The target is a glycolipid transfer protein domain-containing protein from oysters (Ostreidae), possibly a single domain of it: MAEFEEDAKKDFDLEVVEVNFRESLKEDHDVDLKCYLRAYSELARFFRLCGTLFYFVAKDLEGKINVITDLMQKNNQSYCTVRALMLQEASSSQRPGACALLRLHRALELILQFMARLSKSSDDERTSDIAAEVYKNTMAKHDTWLVQKLAGFAMYTLPSRKTLIETMCKQDYEQSSLLVQRATEAGKPVFDAIELEFTSRGMN

The starting design is a 78-residue minibinder: MTLEEMVRDVAREHRENRDEDASIFDLQLVFLAIYAAHRKKGGSASKEEFLELARRVLKEEGVENADEIVEGVRENLQ

The site is a mostly helical, hydrophobic patch. Binder helix 2 lies across target Leu53, Phe56, Leu146, Leu150, Phe153, Tyr156 and Thr157. Helix 1 meets target Trp145, Lys149 and Phe153, and helix 4 reaches target Phe56. All structures and binding effects here come from computational prediction, with none measured at the bench.

Step 1 is p.Asn17Arg + p.Asp26Thr. Binder Asn17, in helix 1, rests against target Trp145, while Asp26, in helix 2, only grazes target Leu146. The prediction flags this pair as probably tighter than the running best, here the starting design; both mutations carry forward. Arg17 keeps the tryptophan contact, and binder Thr26 and Leu27 now sit against Leu146, although binder Ala36 eases off target Thr157. Threonine plausibly suits a leucine neighbour better than a carboxylate does, and arginine can lie along an indole ring, but the two effects cannot be separated.

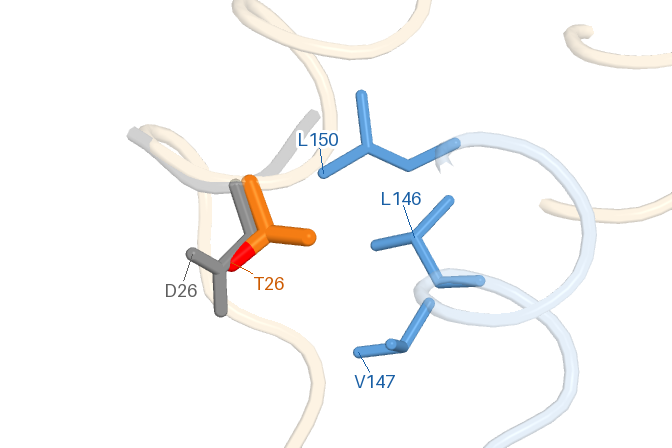
Binder p.Asp26Thr beside target Leu146, Val147 and Leu150, with the old side chain gray, the new one orange and target residues blue. The close-ups each come from a single predicted structure, whose polar contacts are dashed; the text follows the consensus of the predictions, so the two can differ.

Step 2 is p.Ala33Ile, at a helix 2 residue whose methyl group touches target Leu53 and Phe153. This variant is predicted to show far weaker binding than the running best, and it is dropped. The prediction cannot place the binder reliably, so there are no new contacts to read. A β-branched side chain may simply be too bulky where the helix approaches the target.

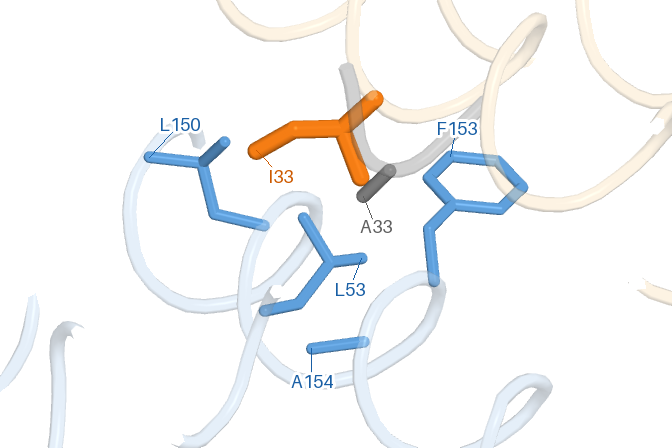
Binder p.Ala33Ile among target Leu53, Leu150, Phe153 and Ala154.

Step 3, p.Ala33Leu, replaces the same alanine between target Leu53 and Phe153. In the prediction, the binder bearing leucine greatly underperforms the running best, so Ala33 stays. Again no dependable binding arrangement emerges. Leucine is comfortable in helices and branches farther from the backbone, which suggests that the trouble is volume more than β-branching.

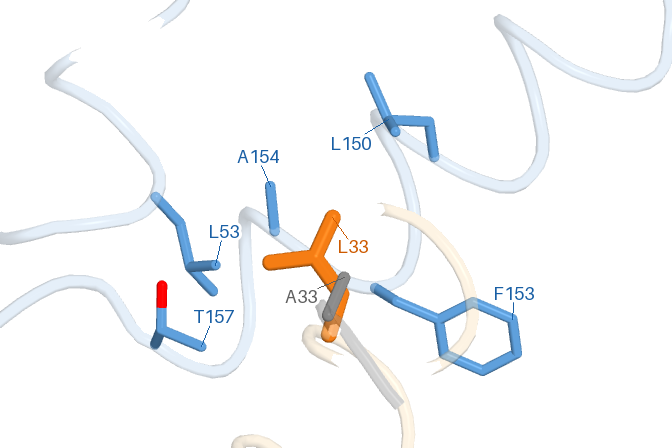
Binder p.Ala33Leu with target Leu53, Leu150, Phe153, Ala154 and Thr157.

Step 4 is p.Glu13Asp + p.Arg17Leu, changing two helix 1 residues that lie against target Trp145. The modelled variant engages the target much less strongly than the running best and is set aside. Its position on the target is uncertain. Both replacements are shorter and might leave the indole poorly covered, and aspartate also favors helices less than glutamate does. Either mutation could be responsible.

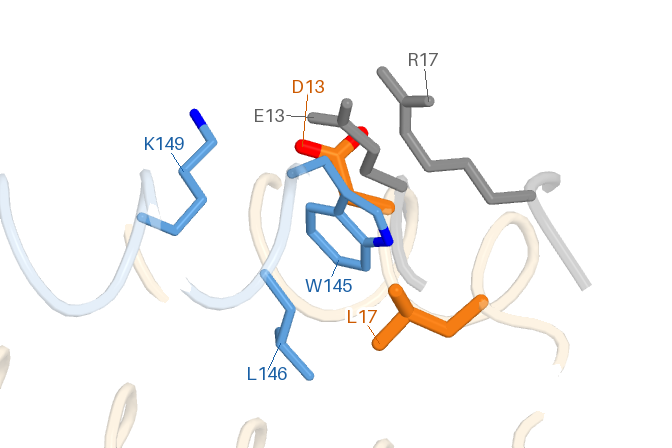
Binder p.Glu13Asp + p.Arg17Leu, laid onto the earlier design's pose, near target Trp145, Leu146 and Lys149.

Step 5 is p.Ser23Leu + p.Leu29Ile. Binder Ser23, in a loop, brushes target Leu146, and Leu29, in helix 2, contacts target Phe56 and Leu150. After these mutations, the binder is predicted to hold on far more loosely than the running best does, and neither is kept. The complex is too uncertain to yield contacts. Moving the branch at position 29 may spoil a close fit, though the new loop leucine could equally be at fault.

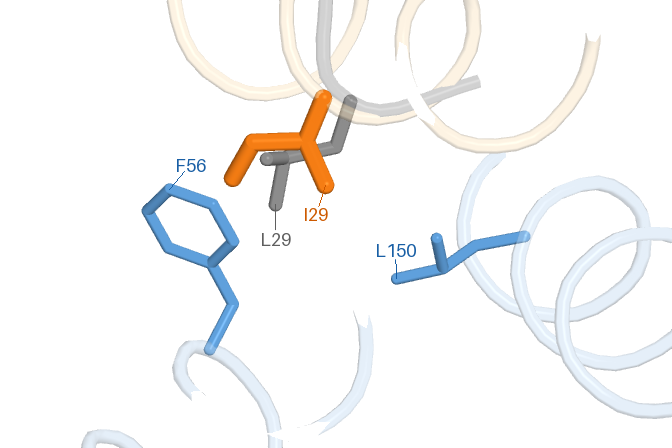
Binder p.Leu29Ile next to target Phe56 and Leu150.

Step 6 is p.Asn76Leu, in helix 4, where the asparagine makes only marginal contact with target Phe56 in the running best. The prediction flags this variant as probably tighter than the running best, and the mutation carries forward. Leu76 settles against the phenyl ring. The likely gain comes from replacing a polar amide with a similarly sized hydrocarbon that helps shield the ring from water.

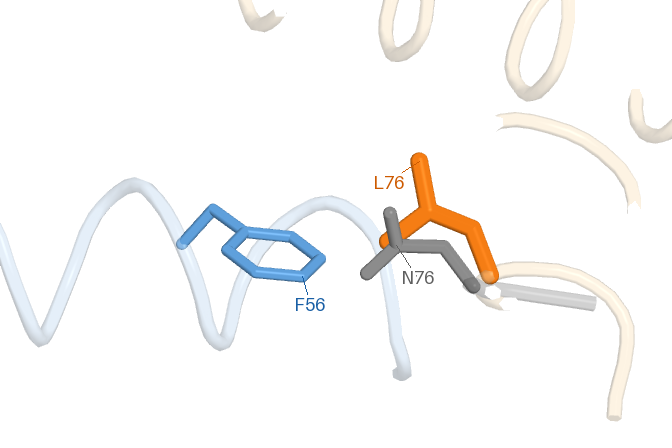
Binder p.Asn76Leu beside target Phe56.

Step 7 is p.Glu20Gly + p.Ala22Pro. Binder Glu20, at the end of helix 1, has no consistent target contact, and loop residue Ala22 touches target Leu146. The variant is expected to bind more weakly than the running best and is not retained. Gly20 stays clear of the target and Pro22 still meets Leu146, so the contacts do not explain the loss. One possibility is that glycine loosens the end of the helix.

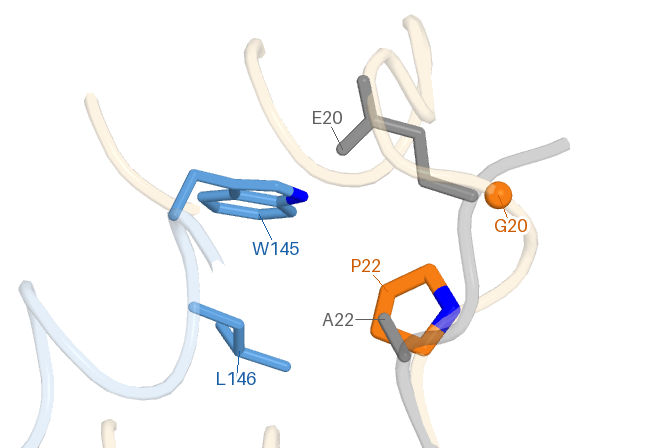
Binder p.Glu20Gly + p.Ala22Pro near target Trp145 and Leu146.

Step 8 is p.Lys40Ala, at a helix 2 lysine that hydrogen-bonds to the backbone of target Leu158. The binder bearing alanine outperforms the running best in the prediction and takes its place. The hydrogen bond is gone and Ala40 only skims target Tyr156, but binder Ala37 gains contact with target Phe153. A small side chain may let the helix seat better, which could be worth more than a hydrogen bond from a flexible lysine.

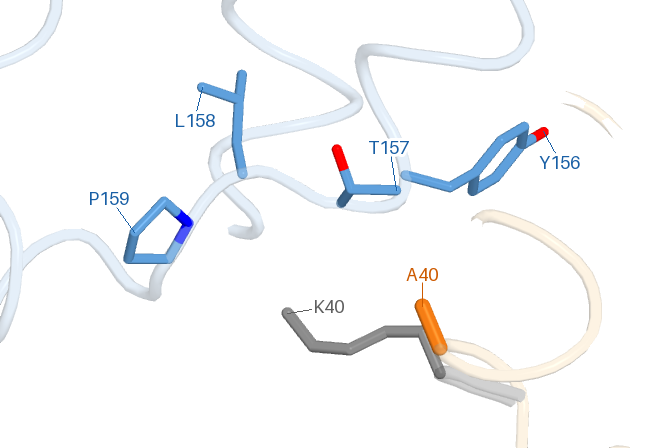
Binder p.Lys40Ala with target Tyr156, Thr157, Leu158 and Pro159.

Step 9, p.Ala40Ile, replaces that alanine at the fringe of target Tyr156. After this mutation, the binder is expected to hold on more loosely than the running best does, so Ala40 stays. Ile40 reaches target Thr157, and binder Ala22 and Val30 pick up target Leu146 and Lys149, respectively. However, binder Ala37 loses target Phe153, consistent with bulk at position 40 shifting the helix. Added contacts need not mean a better fit.

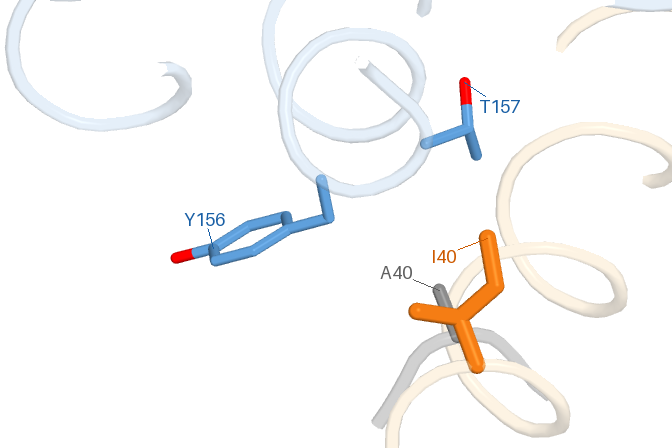
Binder p.Ala40Ile beside target Tyr156 and Thr157.

Step 10 is p.Ile34Ala, at a helix 2 residue resting on target Phe153. Flagging this mutation as probably indistinguishable in predicted binding from the running best, which keeps Ile34. Ala34 still touches the ring, binder Val10 joins it there, and binder Ala40 meets target Tyr156 more fully. Neighbours appear to compensate for the lost bulk.

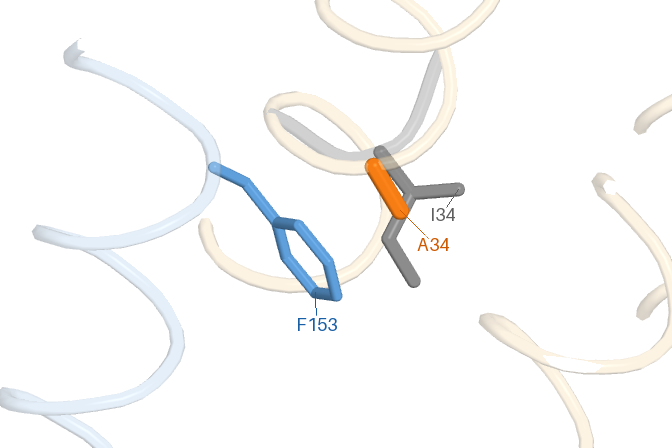
Binder p.Ile34Ala next to target Phe153.

Step 11 is p.Ala40Tyr, again at the alanine in glancing contact with target Tyr156. This variant is predicted to show much weaker binding than the running best and is discarded. Tyr40 does lie against Tyr156, so its contact alone does not account for the drop. With lysine, isoleucine and tyrosine all behind alanine, limited room is the simplest inference.

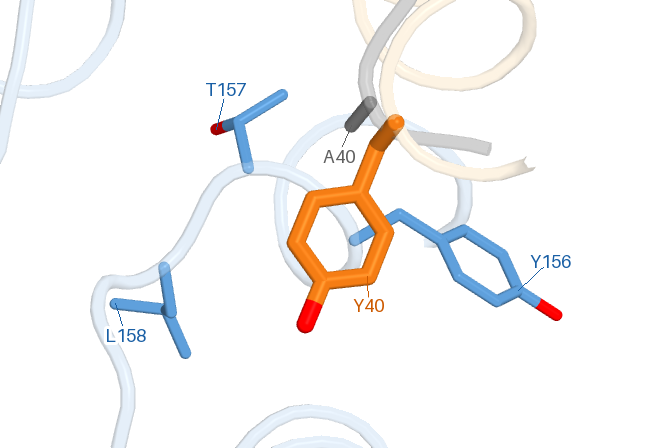
Binder p.Ala40Tyr with target Tyr156, Thr157 and Leu158.

Step 12 is p.Arg17Lys + p.Asp21Leu. Binder Arg17 lies against target Trp145, and loop residue Asp21 has no lasting target contact. The binder bearing both is computed to underperform the running best by a wide margin, and neither is kept. Lys17 still touches Trp145 and Leu21 finds no steady partner, leaving the loss unexplained by contacts. Arginine's flat guanidinium may suit the indole better, or aspartate may support the loop's shape.

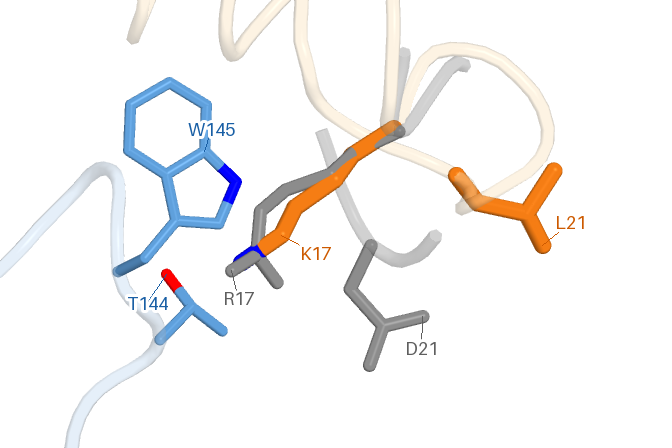
Binder p.Arg17Lys + p.Asp21Leu near target Thr144 and Trp145.

Step 13 is p.Met6Ile + p.Ala22Pro. Binder Met6, in helix 1, contacts target Phe153, and Ala22 lightly brushes target Leu146. The modelled variant engages the target more strongly than the running best, and both mutations carry forward. Ile6 keeps Phe153, while Pro22 has no regular target contact. Binder Asp21 now hydrogen-bonds to target Thr144 and nestles against it and Leu146, but the salt bridge from binder Asp9 to target Lys149 is lost. Proline may stiffen the loop and position Asp21. It also appears in the losing pair of step 7, however, so neither mutation earns the credit alone.

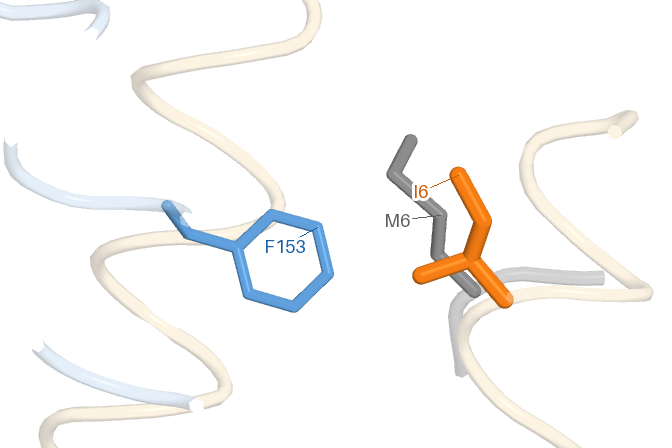
Binder p.Met6Ile beside target Phe153.

Step 14 repeats p.Ala33Ile on the updated binder, where Ala33 still touches target Leu53 and Phe153. After the mutation, the predicted hold is far looser than that of the running best, and alanine remains. As in step 2, no trustworthy placement results. The intervening mutations apparently create no extra room here.

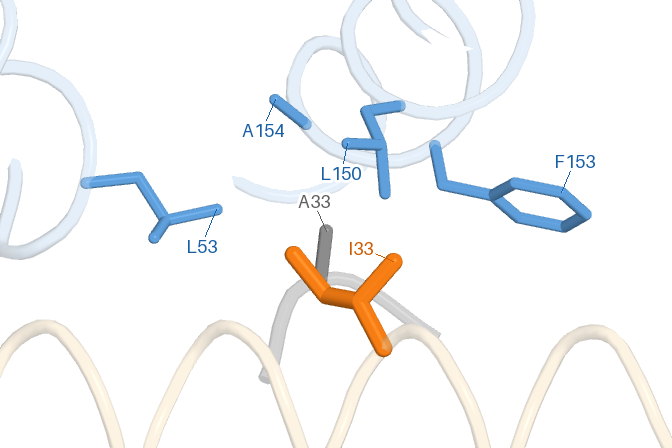
Binder p.Ala33Ile surrounded by target Leu53, Leu150, Phe153 and Ala154.

Step 15 is p.Ile34Val + p.Ala37Phe, both in helix 2. Ile34 contacts target Phe153, and Ala37 contacts target Phe153 and Tyr156. The prediction flags this pair as probably much looser than the running best; it is dropped. Both new residues keep the same partners, so the contacts give no clear cause. Since position 34 tolerates alanine in step 10, crowding by Phe37 is the likelier explanation, though it is not tested alone.

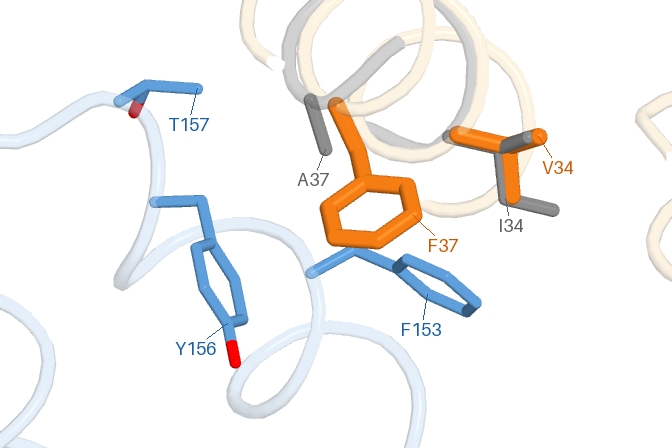
Binder p.Ile34Val + p.Ala37Phe with target Phe153, Tyr156 and Thr157.

Step 16 is p.Arg17Gln + p.Ala36Tyr. Binder Arg17 rests on target Trp145, and Ala36, in helix 2, is just within reach of target Leu53 and Thr157. The variant is expected to bind far more weakly than the running best and is not retained. Gln17 hardly reaches the tryptophan, while Tyr36 presses against target Thr52 and Leu53. Reduced cover of the indole, a tyrosine wedging the helix away, or both could explain the loss.

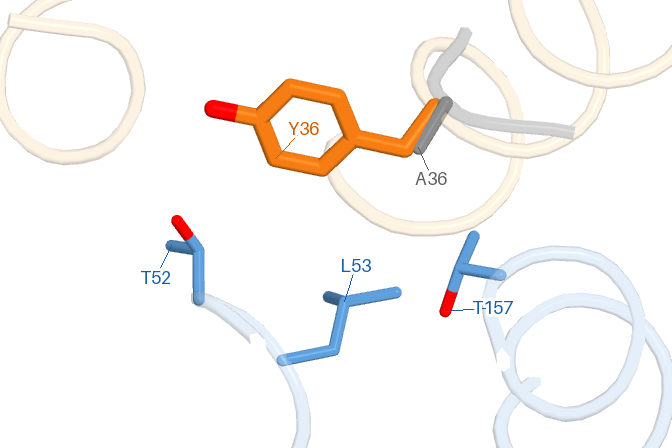
Binder p.Ala36Tyr near target Thr52, Leu53 and Thr157.

Step 17 is p.Ala33Met + p.Ala37Thr. Both binder alanines touch target Phe153, with Ala33 also meeting target Leu53 and Ala37 meeting target Tyr156. The binder bearing this pair falls far short of the running best in the prediction, and both alanines stay. Met33 keeps its partners, but Thr37 only grazes Phe153 and leaves Tyr156. Binder Ile6 loses Phe153 and binder Leu32 loses Leu53, although binder Thr26 gains target Val147. The pattern suggests that larger side chains lever this part of the binder off the surface.

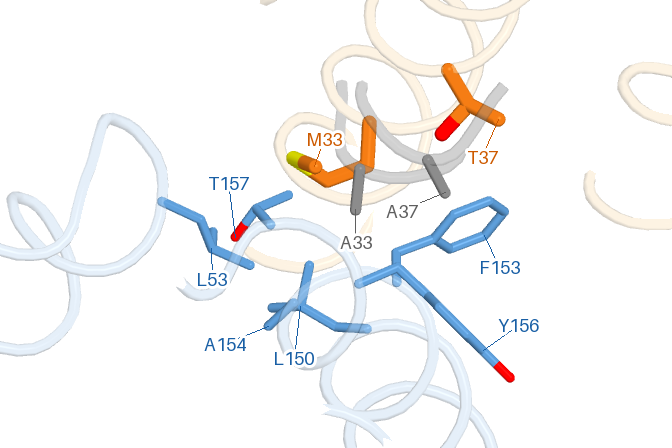
Binder p.Ala33Met + p.Ala37Thr among target Leu53, Leu150, Phe153, Ala154, Tyr156 and Thr157.

The overall best is the step 13 design, which carries p.Met6Ile + p.Asn17Arg + p.Ala22Pro + p.Asp26Thr + p.Lys40Ala + p.Asn76Leu. It is predicted to bind far better than the start, with a confidently modelled interface.

Its sequence is: MTLEEIVRDVAREHRERRDEDPSIFTLQLVFLAIYAAHRAKGGSASKEEFLELARRVLKEEGVENADEIVEGVRELLQ

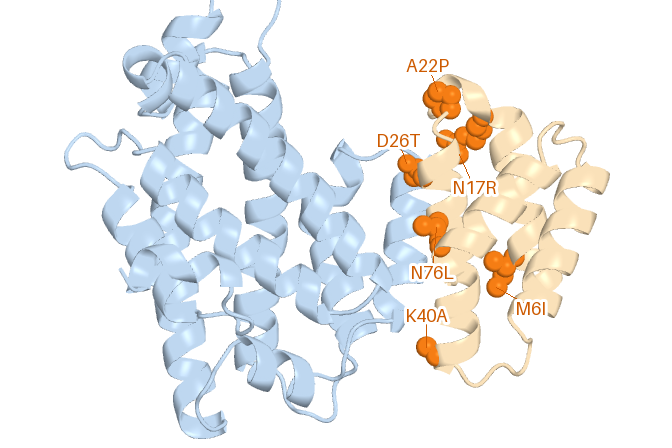
The whole final complex, with the target pale blue, the binder pale orange and side chains that differ from the start as orange spheres.

For this target, the predictions favor a closely seated helix 2 with a largely nonpolar face. Binder Phe25 and Leu29 cover target Phe56, helped from helix 4 by position 76, where leucine is preferred to asparagine. Binder Thr26, Leu27 and Val30 gather around target Leu146, binder Leu29 and Val30 share target Leu150, and binder Leu32 meets target Leu53. Binder Ile6 and Ile34 flank target Phe153, although alanine serves about as well at 34.

At the more polar edge, the favored design sets binder Glu13, His14 and Arg17 against target Trp145. Glu13 also forms a salt bridge with target Lys149, and binder Asp21, next to Pro22, hydrogen-bonds to target Thr144. Arginine is the safest choice at 17 and leucine at 29, with the caveat that every replacement comes paired with another mutation.

The clearest predicted preference is for small side chains facing target Leu53, Phe153 and Tyr156: alanine at binder 33 and 40 and, on evidence from paired mutations only, at 36 and 37. Added bulk at these positions is the main thing to avoid, even when it offers new hydrophobic contacts.